# Changing a nanobody against the toxin RelE

Our target is the addiction module toxin RelE from the Parcubacteria group: MPTLEKLLFKFNKEDRKILEYLISRIASPNWQSLNIKKLKGYQDIFRLRKGKIRIIFIKIGKNIRIINIERRKENTYNL

Our starting nanobody, numbered sequentially along its chain: QVQLQESGGGLVQAGGSLRLSCAASGRTDDISIMGWFRKAPGKEREFVAAIGLSSGNTYYADSVKGRFAFSRDNAKNTVYLQMNSLKPEDTAVYYCVALEITPEGKSIVIPAQYWGQGTQVTVSS

Every structure and binding outcome here is a prediction, with nothing measured at the bench.

## Leucine 99 to isoleucine, proline 103 to alanine, proline 111 to alanine

Together, these CDR3 changes are predicted to strengthen binding. Ile99 rests on target Ser24 and Ala27, as leucine did. Ala103 keeps target Leu7 but loses Pro2, and position 111 gives up a faint contact with target Asn63. Removing prolines may let the loop settle differently, though we cannot credit any one change. We carry all three forward.

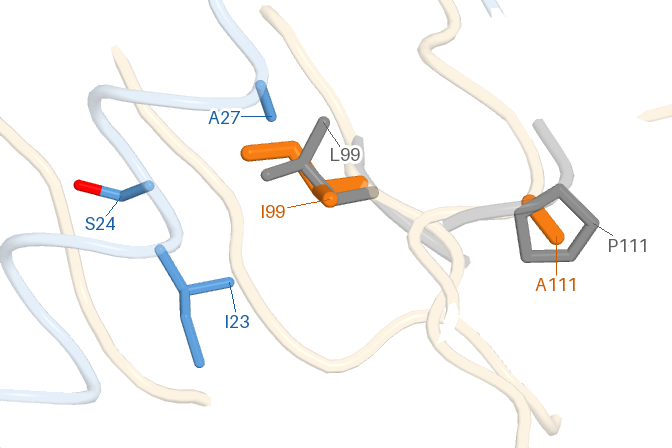
Leucine 99 to isoleucine and proline 111 to alanine near target Ile23, Ser24 and Ala27, with old side chains gray, new ones orange and target residues blue. Here and below, any dashes link polar atoms that lie close in one sampled model; the text counts only contacts that most of the models share.

## Aspartate 29 to asparagine, tyrosine 59 to phenylalanine, isoleucine 99 to valine

Here the predicted outcome is a loss of affinity. Position 29 has no lasting contact either way. In CDR2, Phe59 lacks the hydroxyl that hydrogen-bonded to target Glu20 and the Lys17 backbone, while the shorter Val99 loses target Ser24. Either loss could matter, and we keep none of these changes.

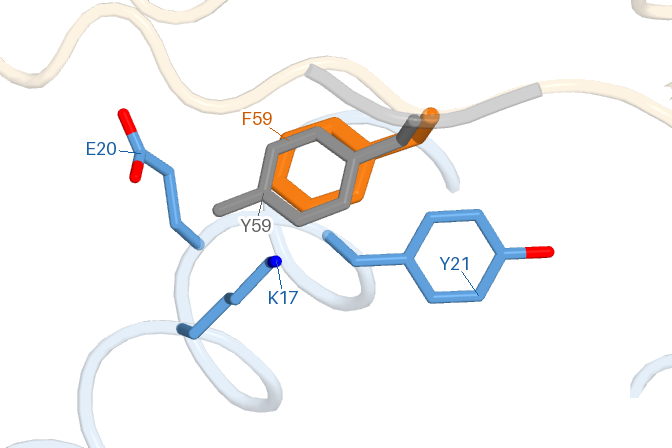
Tyrosine 59 to phenylalanine, beside target Lys17, Glu20 and Tyr21.

## Serine 55 to tyrosine, isoleucine 108 to leucine

This variant shows greatly reduced binding in the model. Ser55 hydrogen-bonded to target Glu20, whereas the bulky tyrosine lies against target Glu5 and Arg16, and neighboring Ser54 loses its bond to Glu5. Leu108 keeps target Leu4, Leu7 and Ile66 but loses Ile23. Both polar and hydrophobic fit may suffer, so we leave this pair behind.

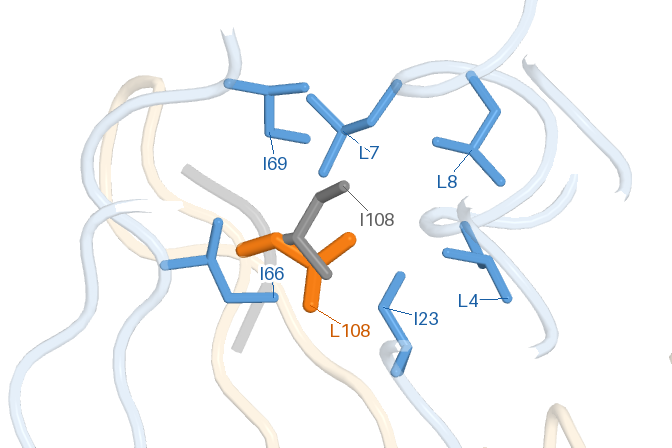
Isoleucine 108 to leucine, among target Leu4, Leu7, Ile23 and Ile66.

## Serine 32 to tryptophan, serine 54 to histidine, serine 55 to asparagine

Set against the best design so far, this one is about equal in predicted binding. In CDR1, Trp32 reaches beyond target Leu4 to Glu5 and Leu8. His54 loses serine's bond to target Glu5, while Asn55 preserves the bond to target Glu20. Gains and losses may cancel, and we retain the serines.

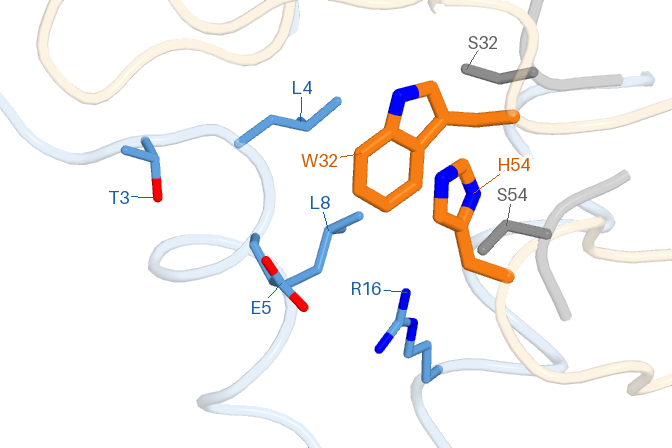
Serine 32 to tryptophan and serine 54 to histidine, near target Leu4, Glu5 and Leu8.

## Alanine 50 to serine

The predicted outlook for Ser50 is favorable. Alanine in this CDR2 position grazed target Ser24, and serine grazes Tyr21 as well. Binder Ile33 shifts from target Ser24 to the more hydrophobic Ile23, but binder Tyr59 loses its bonds to target Lys17 and Glu20. The contacts do not clearly explain the gain. Ser50 stays.

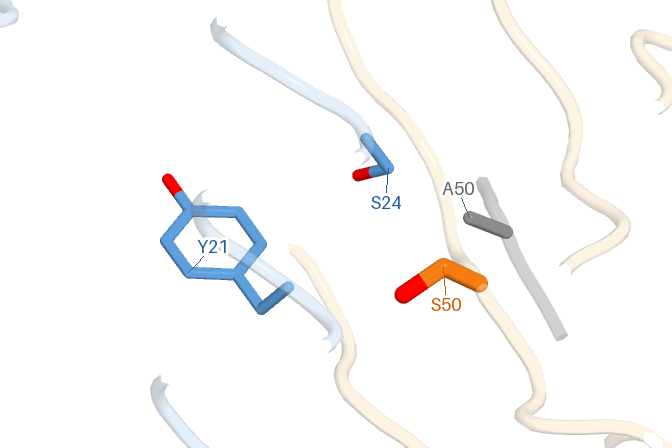
Alanine 50 to serine, beside target Tyr21 and Ser24.

## Serine 54 to glycine

If you put glycine here, predicted binding stays about level. Serine touched target Pro2 and hydrogen-bonded to Glu5, and glycine only brushes them. Binder Ser55 picks up a backbone bond to target Glu5, which may compensate. We keep serine.

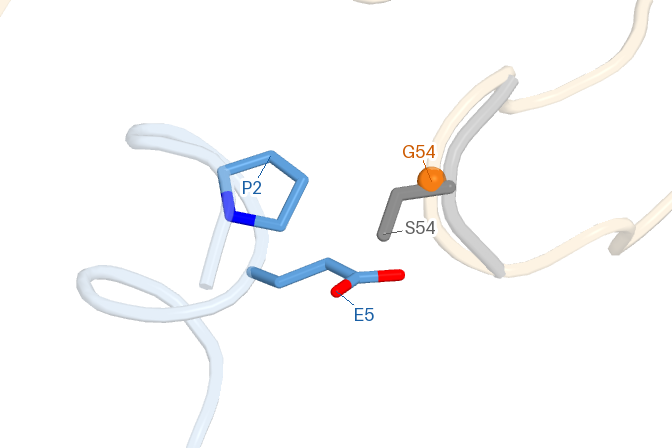
Serine 54 to glycine, near target Pro2 and Glu5.

## Serine 107 to aspartate, isoleucine 110 to threonine

These CDR3 changes are predicted to strengthen binding. Ser107 hydrogen-bonded to target Arg65, whereas aspartate makes only glancing contacts. Ile110 sat among target Ile23, Ile26, Ala27 and Ile64, whereas Thr110 touches target Asn63 and bonds to Arg65.

Now look at the backbone. Binder residues 108 and 110 paired with target Ile66 and Ile64, and those roles pass to Val109 and Ala111. The loop appears to slide one residue along the target strand, perhaps because polar threonine suits the Arg65 face. We carry both changes forward.

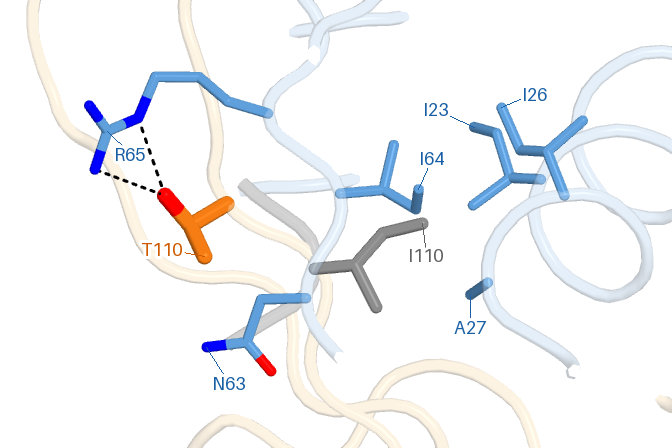
Isoleucine 110 to threonine, with target Ile23, Ile26, Ala27, Asn63, Ile64 and Arg65.

## Asparagine 57 to leucine, isoleucine 108 to tryptophan

The predicted outcome for this pair is lower affinity. Leu57, in CDR2, spreads from target Lys17 to Lys13 and Arg16, a charged patch for a greasy side chain. Trp108 touches target Arg65 and Ile67 as isoleucine did, but binder Thr110 loses its Arg65 bond and Val109 loses target Leu7. The large ring may disturb the strand, and neither change stays.

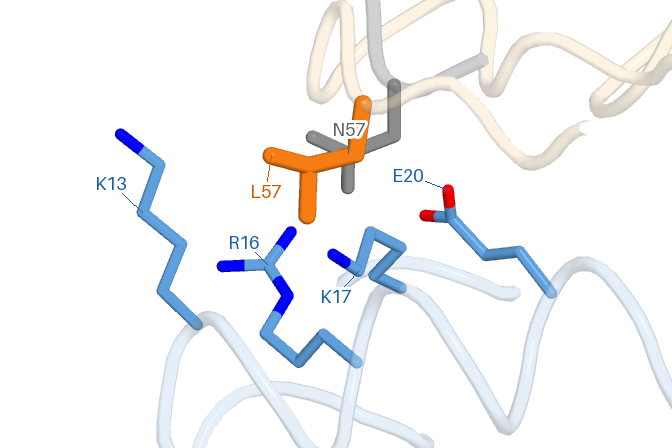
Asparagine 57 to leucine, near target Lys13, Arg16 and Lys17.

## Isoleucine 33 to valine

The Val33 variant shows sharply reduced binding in the model. Isoleucine reached from CDR1 to target Leu4, Glu20 and Ile23, while valine, one carbon shorter, touches only Ser24. Binder Asn57 and Tyr59 gain hydrogen bonds, yet these apparently cannot replace the hydrophobic packing. We keep isoleucine.

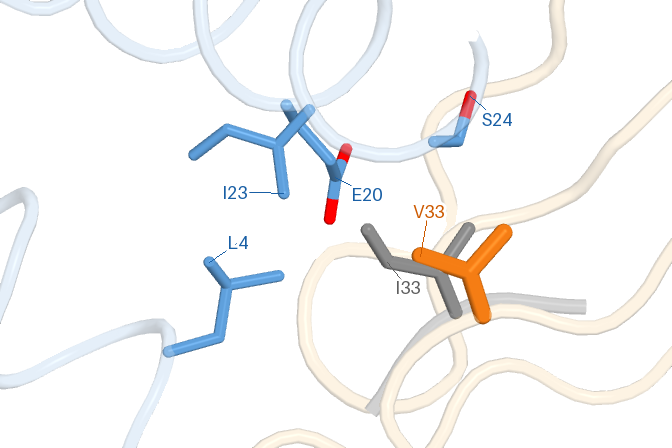
Isoleucine 33 to valine, with target Leu4, Glu20, Ile23 and Ser24.

## Glycine 52 to alanine, isoleucine 101 to threonine

Compared with the best design so far, this one is inferior in predicted binding. Ala52 makes firmer contact with target Glu20 than glycine did. However, the smaller, polar Thr101 only skims target Thr3 and Leu4, where isoleucine nestled. Lost packing is a plausible cause, though crowding at 52 is also possible. We drop both.

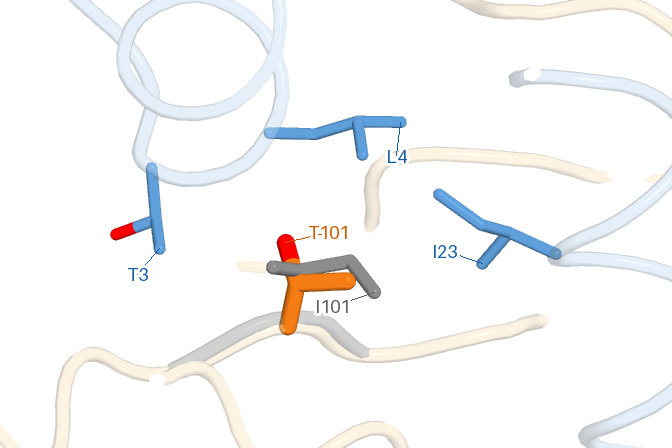
Isoleucine 101 to threonine, near target Thr3, Leu4 and Ile23.

## Aspartate 107 to asparagine

The predicted outlook for Asn107 is neutral. Both side chains only brush target Leu7, Ile66 and Ile67, so the negative charge seems to contribute little. Aspartate remains.

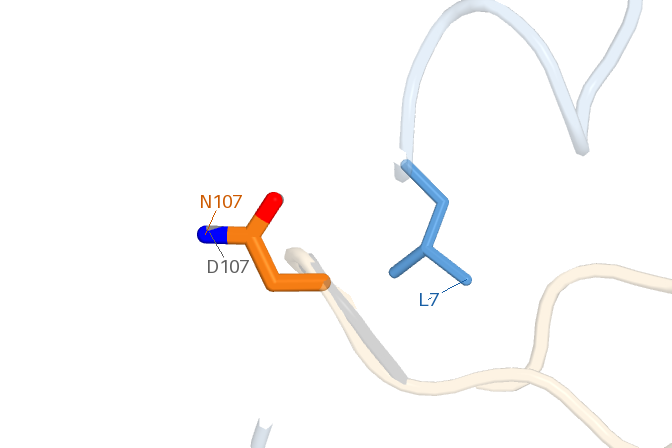
Aspartate 107 to asparagine, near target Leu7.

## Serine 50 to glycine, aspartate 107 to serine, alanine 111 to valine

If you make these three changes, predicted binding goes down. Gly50 loses its light contact with target Tyr21 and Ser24, and position 107 stays peripheral. Val111 keeps the backbone bond to target Ile64 and adds packing against Ile23, Ile64 and Ile66. Valine may crowd the site, or Ser50 may be missed; we cannot separate the two, and we discard the set.

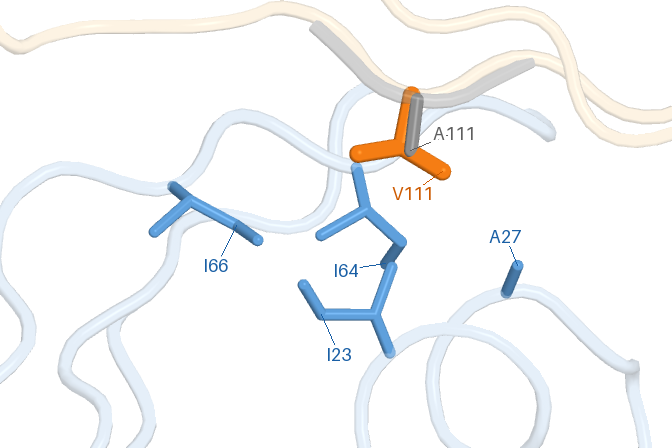
Alanine 111 to valine, among target Ile23, Ala27, Ile64 and Ile66.

## Threonine 110 to isoleucine, alanine 111 to threonine

This pair is predicted to leave binding about unchanged. Ile110 gives up threonine's bond to target Arg65, returns to Ile23 and Ala27, and reclaims the Ile64 backbone bond from position 111, which disengages. The loop seems to slide back, suggesting that either alignment can serve. We stay with Thr110 and Ala111.

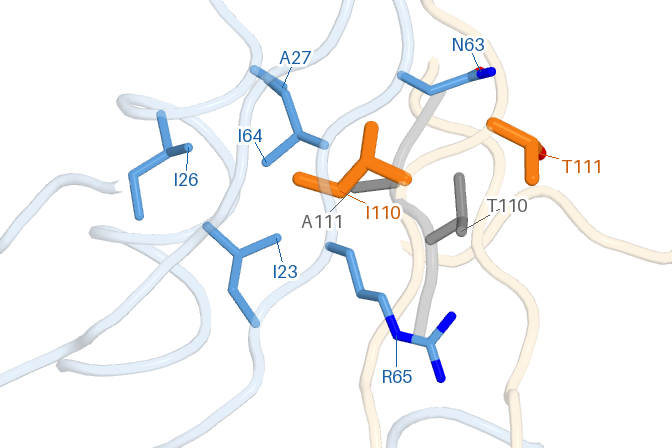
Threonine 110 to isoleucine and alanine 111 to threonine, near target Ile23, Ala27, Ile64 and Arg65.

## Valine 109 to glutamate

For Glu109, the predicted outcome is a large loss of affinity. Valine lay against target Leu7 and Ile66. Glutamate keeps Leu7 and the backbone bond but loses the Ile66 packing, and binder Thr110 loses its bond to target Arg65. A charge on this hydrophobic patch is probably costly, so valine stays.

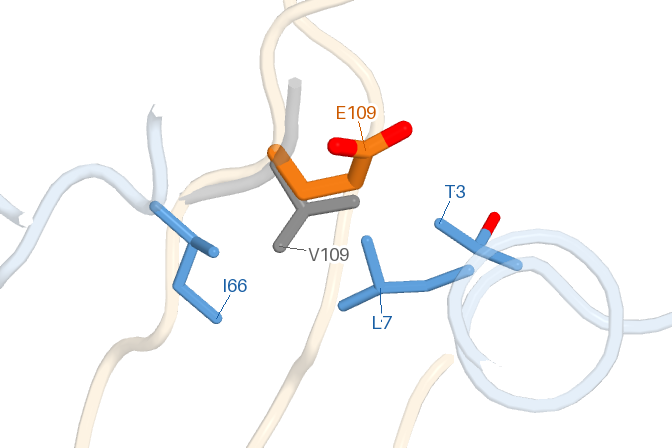
Valine 109 to glutamate, beside target Thr3, Leu7 and Ile66.

## Valine 109 to isoleucine, alanine 111 to glutamate

This variant shows reduced binding in the model. Ile109 leaves target Leu7 and Ile66 for Arg65, Glu111 merely grazes target Asn63, and both positions lose their backbone bonds to the strand. Glutamate may be avoiding the hydrophobic face, though isoleucine could contribute. We keep neither.

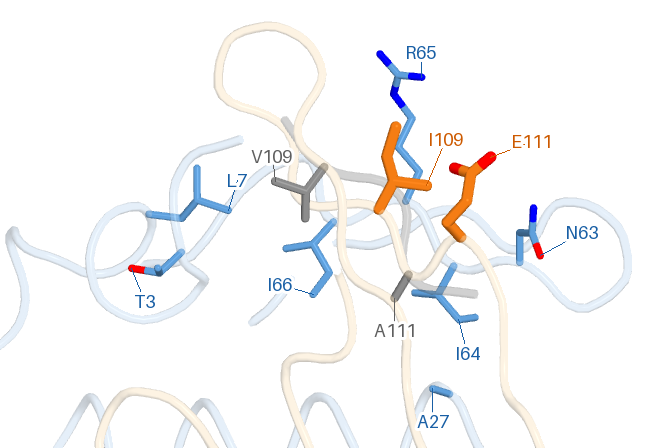
Valine 109 to isoleucine and alanine 111 to glutamate, with target Leu7, Asn63, Ile64, Arg65 and Ile66.

## Serine 54 to glycine, alongside Asp107 and Thr110

Set against the best design so far, Gly54 is again indistinguishable in predicted binding. Serine's hydrogen bond to target Glu5 gives way to a faint touch, with no new bond elsewhere, so that bond looks dispensable. We retain serine.

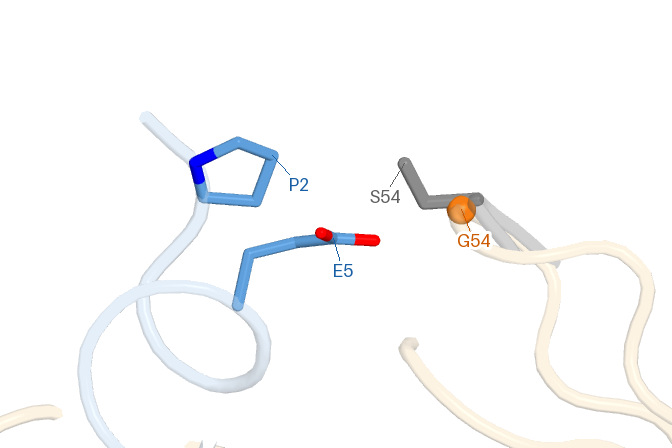
Serine 54 to glycine, with target Pro2 and Glu5.

## What this target wants from a binder

Our best design overall carries Ser50, Ile99, Ala103, Asp107, Thr110 and Ala111, and is predicted, with a confidently modelled interface, to bind far better than the start.

Its sequence is: QVQLQESGGGLVQAGGSLRLSCAASGRTDDISIMGWFRKAPGKEREFVASIGLSSGNTYYADSVKGRFAFSRDNAKNTVYLQMNSLKPEDTAVYYCVAIEITAEGKDIVTAAQYWGQGTQVTVSS

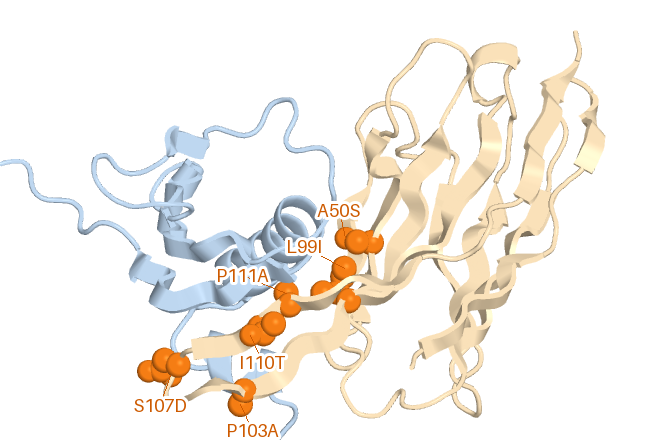
The final complex, with the target pale blue, the binder pale orange and side chains that differ from the start as orange spheres.

The predictions favor hydrophobic side chains of the right reach: Ile33 against target Leu4 and Ile23, Val109 against target Leu7 and Ile66, and probably Ile101 against target Thr3 and Leu4. They favor CDR3 pairing with the target backbone at Ile64 and Ile66, while binder Glu104 and Thr110 offer polar partners to target Arg65. Framework Phe37, Phe47 and Trp115 cover target Ser28, Tyr21 and Pro29, though we never vary them.

In CDR2, the predictions favor serine at 50 and are consistent with a compact hydrogen-bond partner for target Glu20 at 55. Binder positions 54 and 107 look tolerant. Avoid shortening Ile33 or putting glutamate at 109, and be wary of charge at 111 or bulky rings at 55 and 108, although those appear only in combination with other changes.